The target is the Smr domain-containing protein from a Lachnospiraceae bacterium.

Target sequence: MEERIKLVLSETDVERMDFTVEDVVTVNVHGLSRSAMVRLLKNVACICRQSFTMRIIHGFNHGTILKDTVRTEGIFSRTYKIVPDQTNPGVTMLVFA

Starting binder sequence: NPLTEQYWEDYYAYYMGLKEKVERLIKKLEAMDSSKKRDAEIEFLNFYLGNLKGELAKLEAQQ

The predicted pose of the binder on its target:
Amino acid sequence: MEERIKLVLSETDVERMDFTVEDVVTVNVHGLSRSAMVRLLKNVACICRQSFTMRIIHGFNHGTILKDTVRTEGIFSRTYKIVPDQTNPGVTMLVFA
Amino acid sequence: NPLTEQYWEDYYAYYMGLKEKVERLIKKLEAMDSSKKRDAEIEFLNFYLGNLKGELAKLEAQQ
């Protein structure tokens, strides 16, 4: 997953990401517009064709637009589950089948 | 209008840049000797290129 993402995505986009946990791509979307976030996350889901977890760091204190968007069903064409993080309300997991 | 002209231009340039990069990567790999790894990467890049073309087609339809 990491190698293919780094092959095709920009360094700016990759700088938002962490790959230290196996089968998890962590994406920090702070500061992105709603549309820019959706574009980026759709690209990651397209690149990572196998089962994986997308761990999205979006925040929650000063605006919930990113959080609400990520937690809306049907944004991605793939089968996935929306799992809010149990301990960090600024984090959502998308579990792609 | 959820997309401004500036956002459309940024979206279009983003996907066009990726499309051109992926096309160059495919040509580079096609020039190498065949291998299972090379063939798998070409298959992936062709799949991803199809997605990029789909996104560009959506943006072009908005103009």
């Amino acid at each position: 997953m990491e190698e293919r993402i780094k092959l095709v995505l920009s360094e700016t986009d990759v700088e938002r990401m962490d790959f230290t946990v196996e089968d998890v791509v962590t994406v920090n979307v702070h500061g992105l517009s709603r549309s820019a976030m959706v574009r980026l996350l759709k690209n990651v889901a397209c690149i990572c064709r196998q089962s994986f977890t997308m761990r999205i760091i979006h925040g929650f204190n000063h605006g919930t637009i990113l959080k609400d968007t990520v937690r809306t069903e049907g944004i991605f064409s793939r089968t996935y589950k929306i799992v809010p993080d149990q301990t960090n309300p600024g984090v959502t997991m998308l579990v792609f089948a | 209008n959820p997309l401004t002209e500036q956002y459309w231009e940024d979206y279009y340039a983003y996907y066009m840049g990726l499309k051109e990069k992926v096309e160059r990567l495919i040509k580079k790999l096609e020039a190498m000797d065949s291998s299972k790894k090379r063939d798998a990467e070409i298959e992936f890049l062709n799949f991803y290129l199809g997605n990029l073309k789909g996104e560009l087609a959506k943006l072009e339809a908005q103009q």

None of these binders has been made or tested, so all structures and binding effects are computed rather than measured.

## Mutant 1: Y48L

Y48L replaces a tyrosine on the binder's second helix that rests against target V8, C46 and I47 and hydrogen-bonds to target N43. The predicted interaction with the target suffers, and the starting design remains the running best. The mutant cannot be placed reliably, so its contacts are unknown. Leucine is hydrophobic, but probably cannot make up for the ring's reach or the lost hydrogen bond.

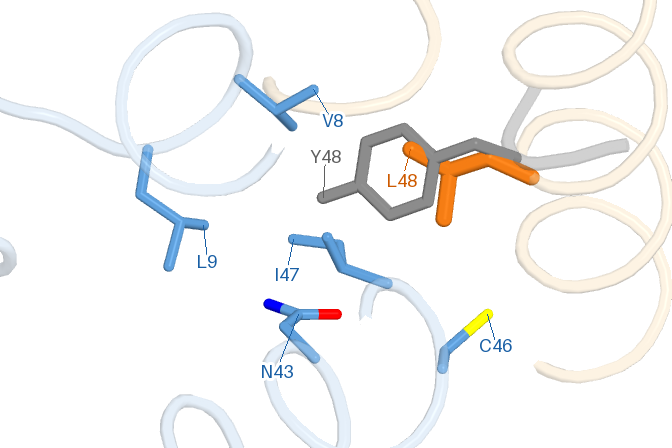
Y48L, with the old side chain in gray, the new one in orange, and target V8, L9, N43, C46 and I47 in blue. The close-ups each come from a single predicted structure, whose polar contacts are dashed; the text follows the consensus of the predictions, so the two can differ.

## Mutant 2: F47Q

F47Q changes the neighboring phenylalanine, which lies against target R49. The predicted outcome is a decline in binding, and the mutation is dropped. No dependable structure emerges, but flexible, polar glutamine likely offers arginine a poorer surface than a flat aromatic ring does.

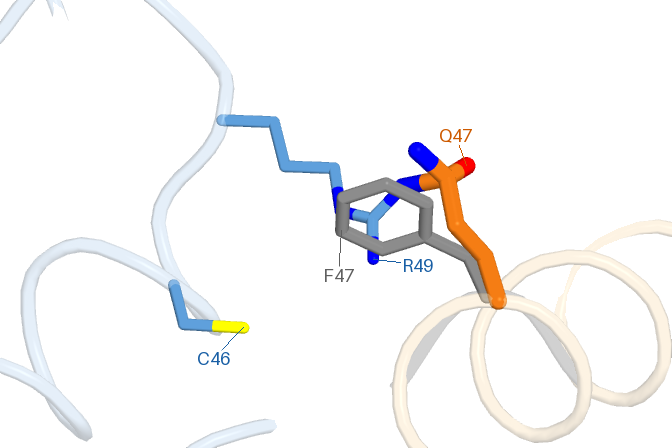
F47Q beside target C46 and R49.

## Mutant 3: Y48N

Y48N puts asparagine in place of the tyrosine that spans target V8, N43, C46 and I47. Predicted binding is much weaker, so Y48 stays. The new contacts are uncertain. Asparagine is both short and polar, and may fare worse than leucine because it gives up hydrophobic character as well as reach.

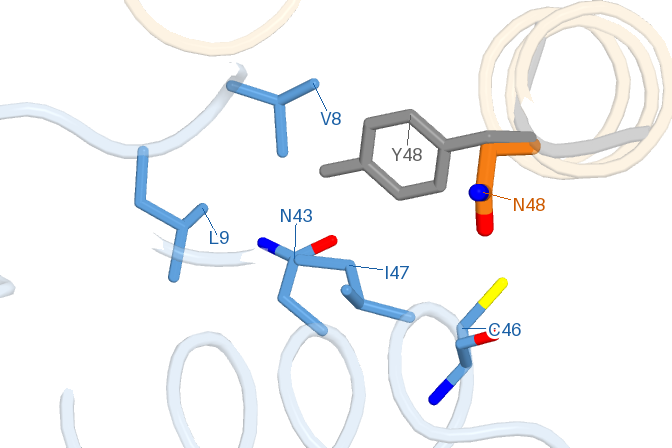
Y48N laid onto the running best's pose, with target V8, L9, N43, C46 and I47.

## Mutant 4: L45E

L45E alters a second-helix leucine that only grazes target L7 and V8. In silico, it should lower affinity sharply, and it is set aside. The model settles on no clear arrangement. Since the old contact is so light, the cost may come from putting a charge beside hydrophobic side chains, or from disturbing the binder's own packing.

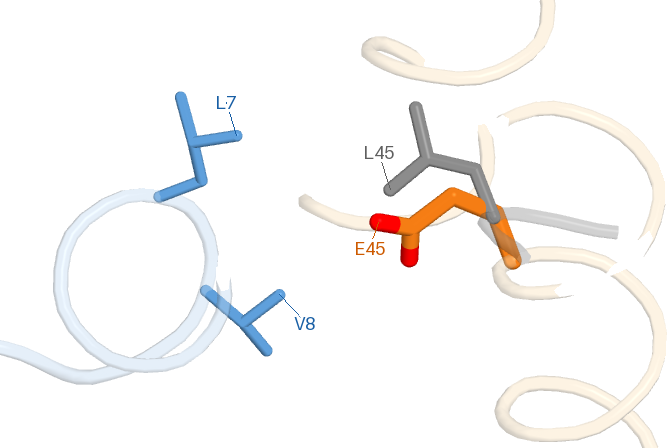
L45E near target L7 and V8.

## Mutant 5: F44T

F44T removes a second-helix phenylalanine that sits against target R4 and I47. The modelled grip on the target loosens greatly, and the running best is unchanged. The new contacts cannot be read with confidence. Threonine is probably too small to fill the ring's space, and its branched side chain is also less suited to a helix.

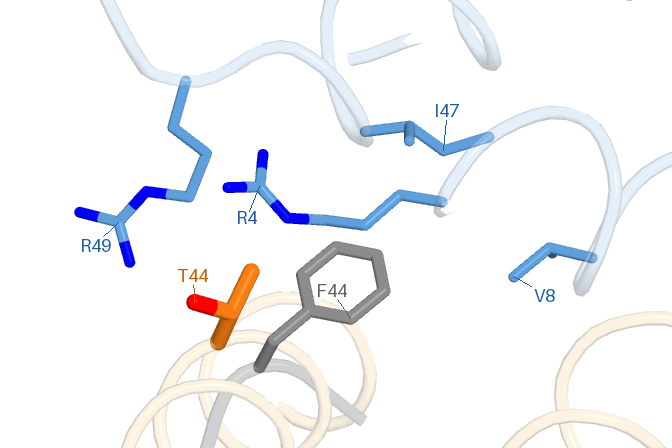
F44T with target R4, V8, I47 and R49.

## Mutant 6: F44E

F44E swaps the same ring, against target R4 and I47, for glutamate. The computed interaction suffers, so F44 stays. There is no trustworthy structure to show whether glutamate pairs with a nearby arginine. Any such attraction apparently fails to repay the lost nonpolar contact.

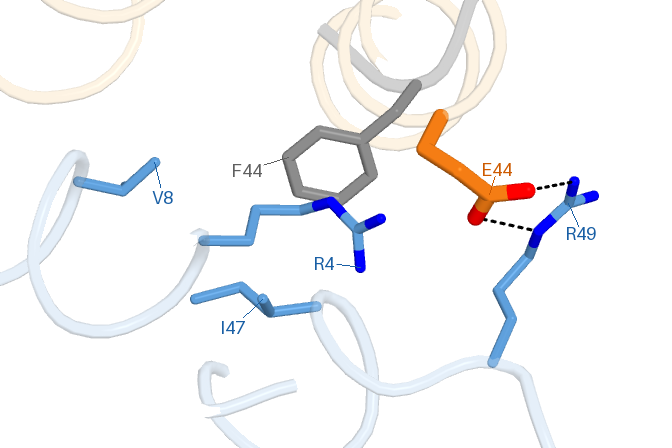
F44E with target R4, V8, I47 and R49.

## Mutant 7: L18A+F47Y

L18A shortens a first-helix leucine that brushes target V8, L9 and N43, while F47Y adds a hydroxyl to the ring lying on target R49. The predicted outcome is an improvement in binding, and both mutations enter the running best.

Binder A18 makes no lasting target contact. Y47 still lies on R49, and now also rests on target C46 and hydrogen-bonds to its backbone. Elsewhere, binder L45 settles against target L7, and binder K21 leaves target V8. The new hydrogen bond is a plausible contributor, but neither mutation is tried alone, so the credit cannot be divided.

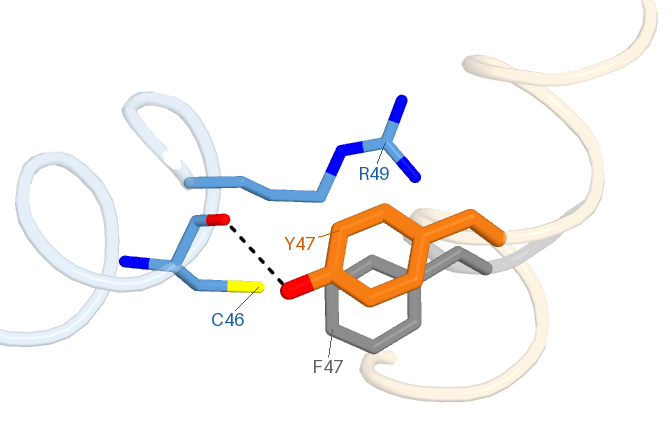
F47Y beside target C46 and R49.

## Mutant 8: L45V+Y48A

L45V trims the leucine now touching target L7, and Y48A removes the ring that meets target V8, N43, C46 and I47. Binding is predicted to be far weaker, and neither mutation is kept. The mutant has no reliable placement. Losing the tyrosine could explain the result, in line with the other mutations at position 48, although valine may add a cost of its own.

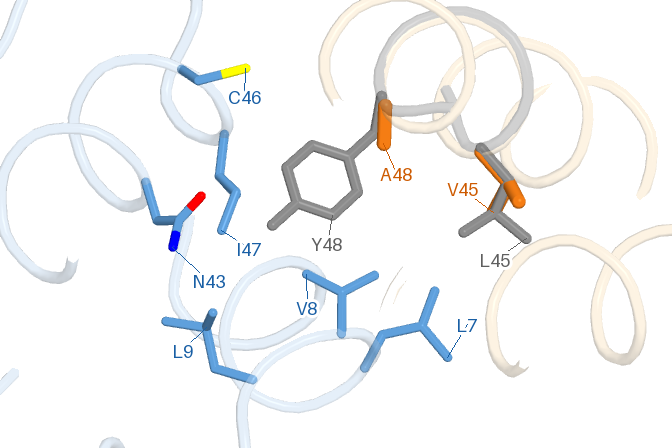
L45V+Y48A laid onto the running best's pose, with target L7, V8, L9, N43, C46 and I47.

## Mutant 9: Y47L

Y47L replaces the tyrosine that covers target C46 and R49 and bonds to the C46 backbone. In silico, it should lower affinity substantially, so Y47 stays. Where leucine would sit is unresolved. It has neither an aromatic face nor a hydrogen-bonding group, which suggests that hydrophobicity alone is not enough here.

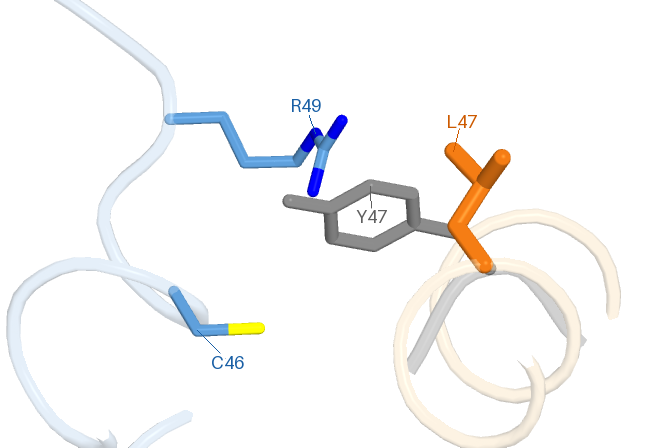
Y47L beside target C46 and R49.

## Mutant 10: G54S

G54S adds a small side chain at a second-helix position with no consistent target contact. The predicted grip neither tightens nor loosens appreciably, and the running best keeps G54. Serine does not engage the target either, which probably explains why it matters so little.

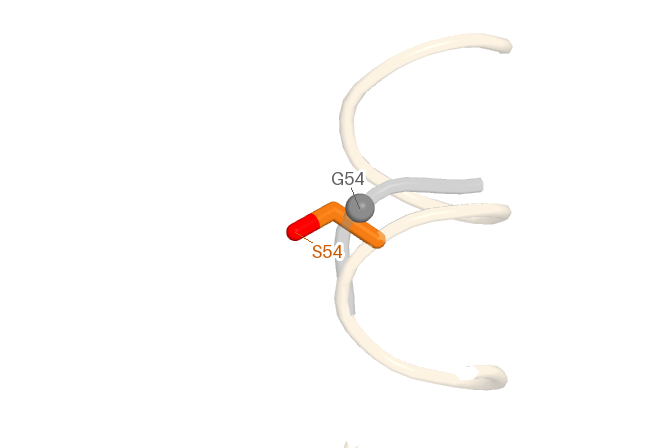
G54S, with no target residue close enough to be drawn.

## Mutant 11: Y7E

Y7E changes a tyrosine early in the binder's first helix that leans on target S35. The predicted interaction benefits, and E7 joins the running best. Glutamate still touches S35, while binder K21 regains target V8 and hydrogen-bonds to the backbone of target L9. A smaller, more polar residue may suit this spot or let the helix settle differently, but the local contact alone does not explain the gain.

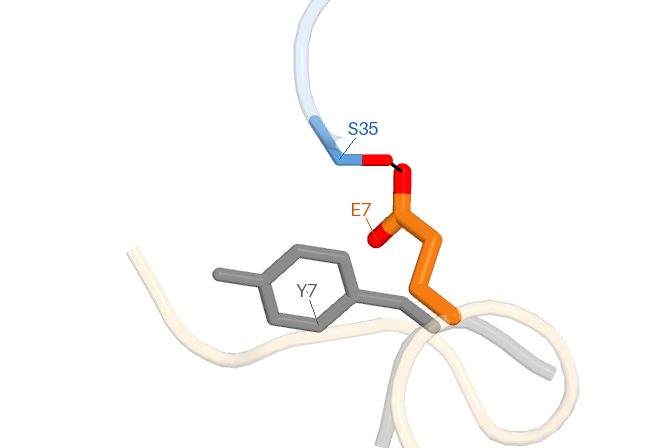
Y7E next to target S35.

## Mutant 12: N51F

N51F replaces a second-helix asparagine that touches target C46. The computed outcome is an improvement in binding, and F51 is carried forward. The ring lies across both N43 and C46 of the target. Binder Y15 takes over from Y14 in hydrogen-bonding to N43, and binder K21 loses its bond to target L9. The larger nonpolar side chain probably helps by covering more of the target helix.

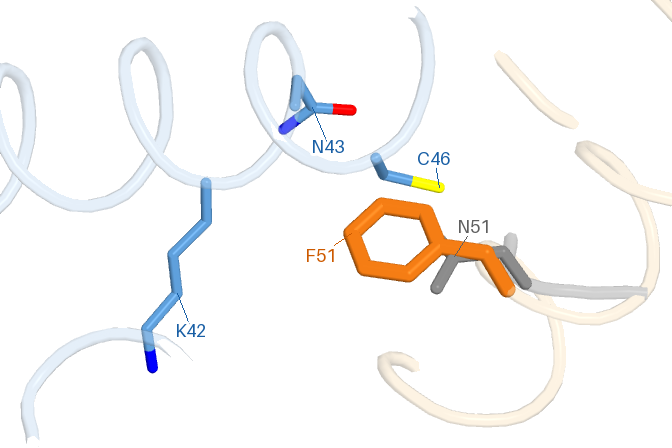
N51F with target K42, N43 and C46.

## Mutant 13: E7Q+Y47Q

E7Q neutralizes the glutamate that, in the running best, both touches and hydrogen-bonds to target S35. Y47Q replaces the ring against target C46 and R49. Modelled binding after the pair is much weaker, and both are dropped.

Binder Q7 only skims S35. Q47 still reaches R49, but loses both the packing and the backbone bond at C46. The salt bridge from binder E43 to target R49 also goes, as does binder L45's contact with target L7, although binder Y11 and Y14 gain hydrogen bonds. The earlier F47Q result points to the lost ring as a likely cause, but E7Q may contribute.

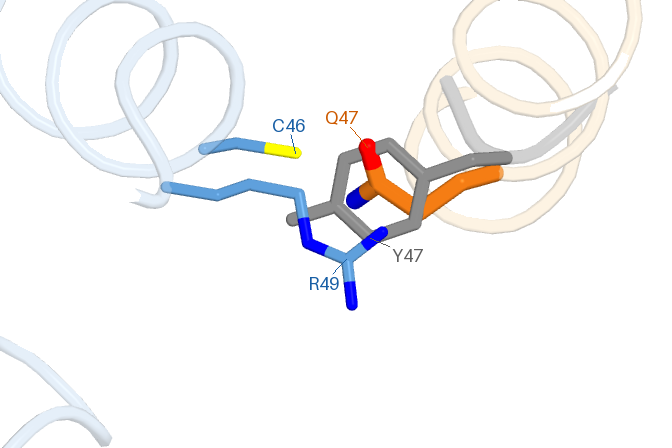
Y47Q beside target C46 and R49.

## Mutant 14: Y47H

Y47H puts a smaller aromatic ring in place of the tyrosine on target C46 and R49. In silico, it should lower affinity, so Y47 is retained. Histidine keeps both contacts and the C46 backbone bond, and binder Y11 and Y14 gain hydrogen bonds. However, binder E7, L45 and Y48 lose their packing against target S35, L7 and C46, respectively. The shorter side chain may make its bond only by shifting the binder at the expense of other contacts.

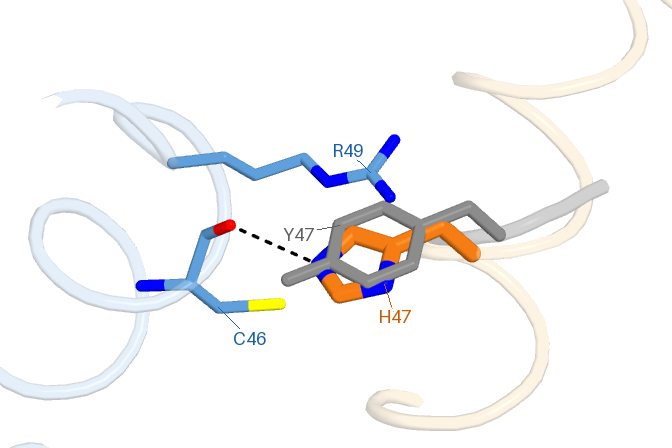
Y47H beside target C46 and R49.

## Mutant 15: E43K

E43K reverses the charge of the second-helix glutamate that forms a salt bridge with target R49. The predicted grip loosens, and the running best keeps E43. Lysine finds no stable partner on the target, though binder F44 picks up target L7. The likely cost is the lost salt bridge, perhaps with some repulsion from R49.

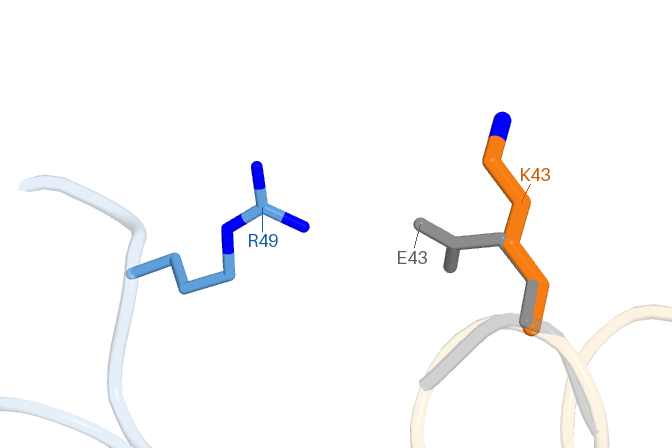
E43K near target R49.

## Mutant 16: F44Y

F44Y adds a hydroxyl to the ring against target R4 and I47. The modelled interaction suffers badly, and the mutation is not kept. Y44 retains both contacts, reaches target R49 and hydrogen-bonds to the I47 backbone. Binder Y11 and Y14 also gain hydrogen bonds, while E7 and L45 lose their packing against target S35 and L7. These contacts do not readily explain so large a drop; possibly the hydroxyl fits only by displacing the binder.

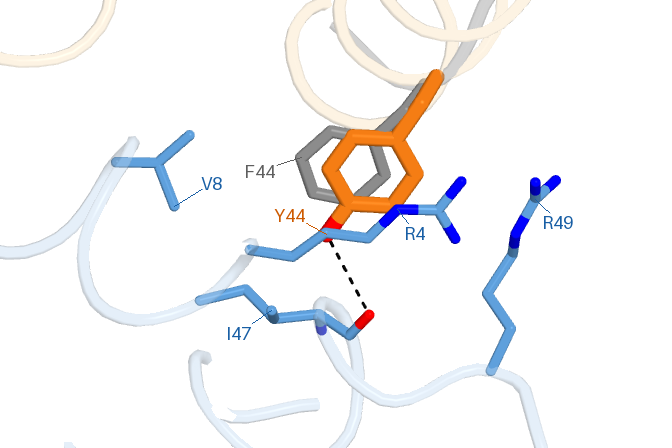
F44Y with target R4, V8, I47 and R49.

## Mutant 17: Y11A

Y11A cuts back a first-helix tyrosine that lies against target S35 and R39 and hydrogen-bonds to the S35 backbone. The predicted outcome is an improvement in binding, and this mutant becomes the running best. A11 touches only R39, and binder E7 loses its hydrogen bond to S35. The contacts do not account for the gain, though removing a bulky ring may relieve crowding.

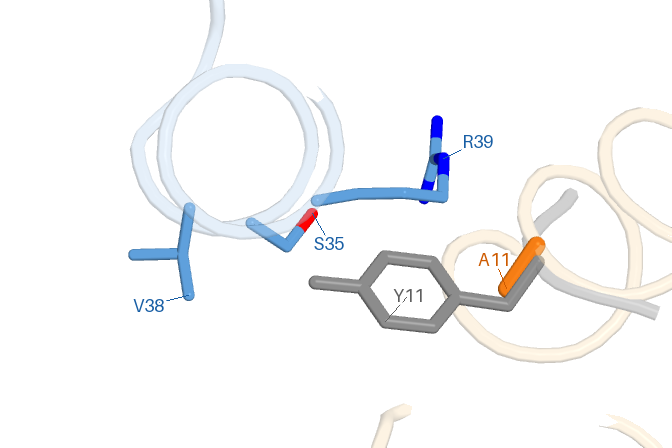
Y11A with target S35, V38 and R39.

## The overall best

The best design is the starting binder with Y7E+Y11A+L18A+F47Y+N51F. It is predicted to bind far better than the start, and its interface is modelled with confidence.

Final binder sequence: NPLTEQEWEDAYAYYMGAKEKVERLIKKLEAMDSSKKRDAEIEFLNYYLGFLKGELAKLEAQQ

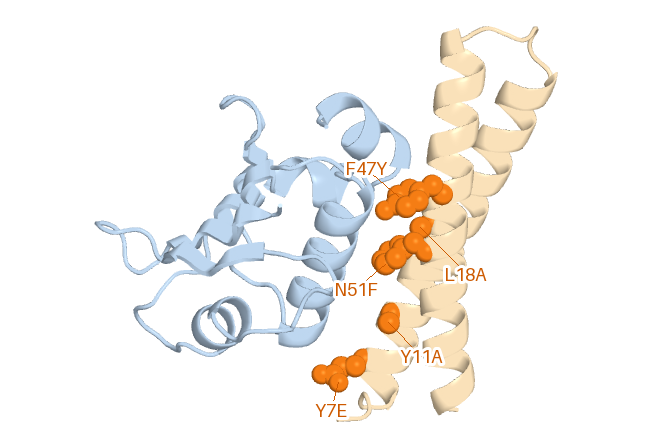
The whole final complex, with the target in pale blue, the binder in pale orange and the side chains that differ from the start as orange spheres.

## What this target wants

The predictions favor an aromatic face on the binder's second helix, with a particular ring at each position. Phenylalanine at 44, against target R4 and I47, beats threonine, glutamate and even tyrosine. Tyrosine at 47 covers target C46 and R49 and bonds to the C46 backbone. Tyrosine at 48 spans target V8, C46 and I47 while bonding to N43, and phenylalanine at 51 extends the coverage over N43 and C46. Beside these rings, the predictions favor glutamate at 43 to pair with target R49, and leucine at 45 against target L7.

On the first helix, they favor glutamate at 7 and alanine at 11 over tyrosines, near target S35 and R39. In the final model, binder Y14 and Y15 lie against R39 and hydrogen-bond to target D13 and N43, respectively. Binder K21 bonds to the target L9 backbone, and L25 touches target L7. Those positions are never varied, so their preferences are unknown, as is that of binder E41, which ends up near the like charge of target E3.

The predictions argue against smaller or non-aromatic side chains at binder positions 44, 47 and 48, a hydroxyl on the ring at 44, a negative charge at 45 and a positive one at 43. They also caution against judging a mutant by its hydrogen bonds alone, since predicted binding falls when F44Y adds them and rises when Y11A removes them.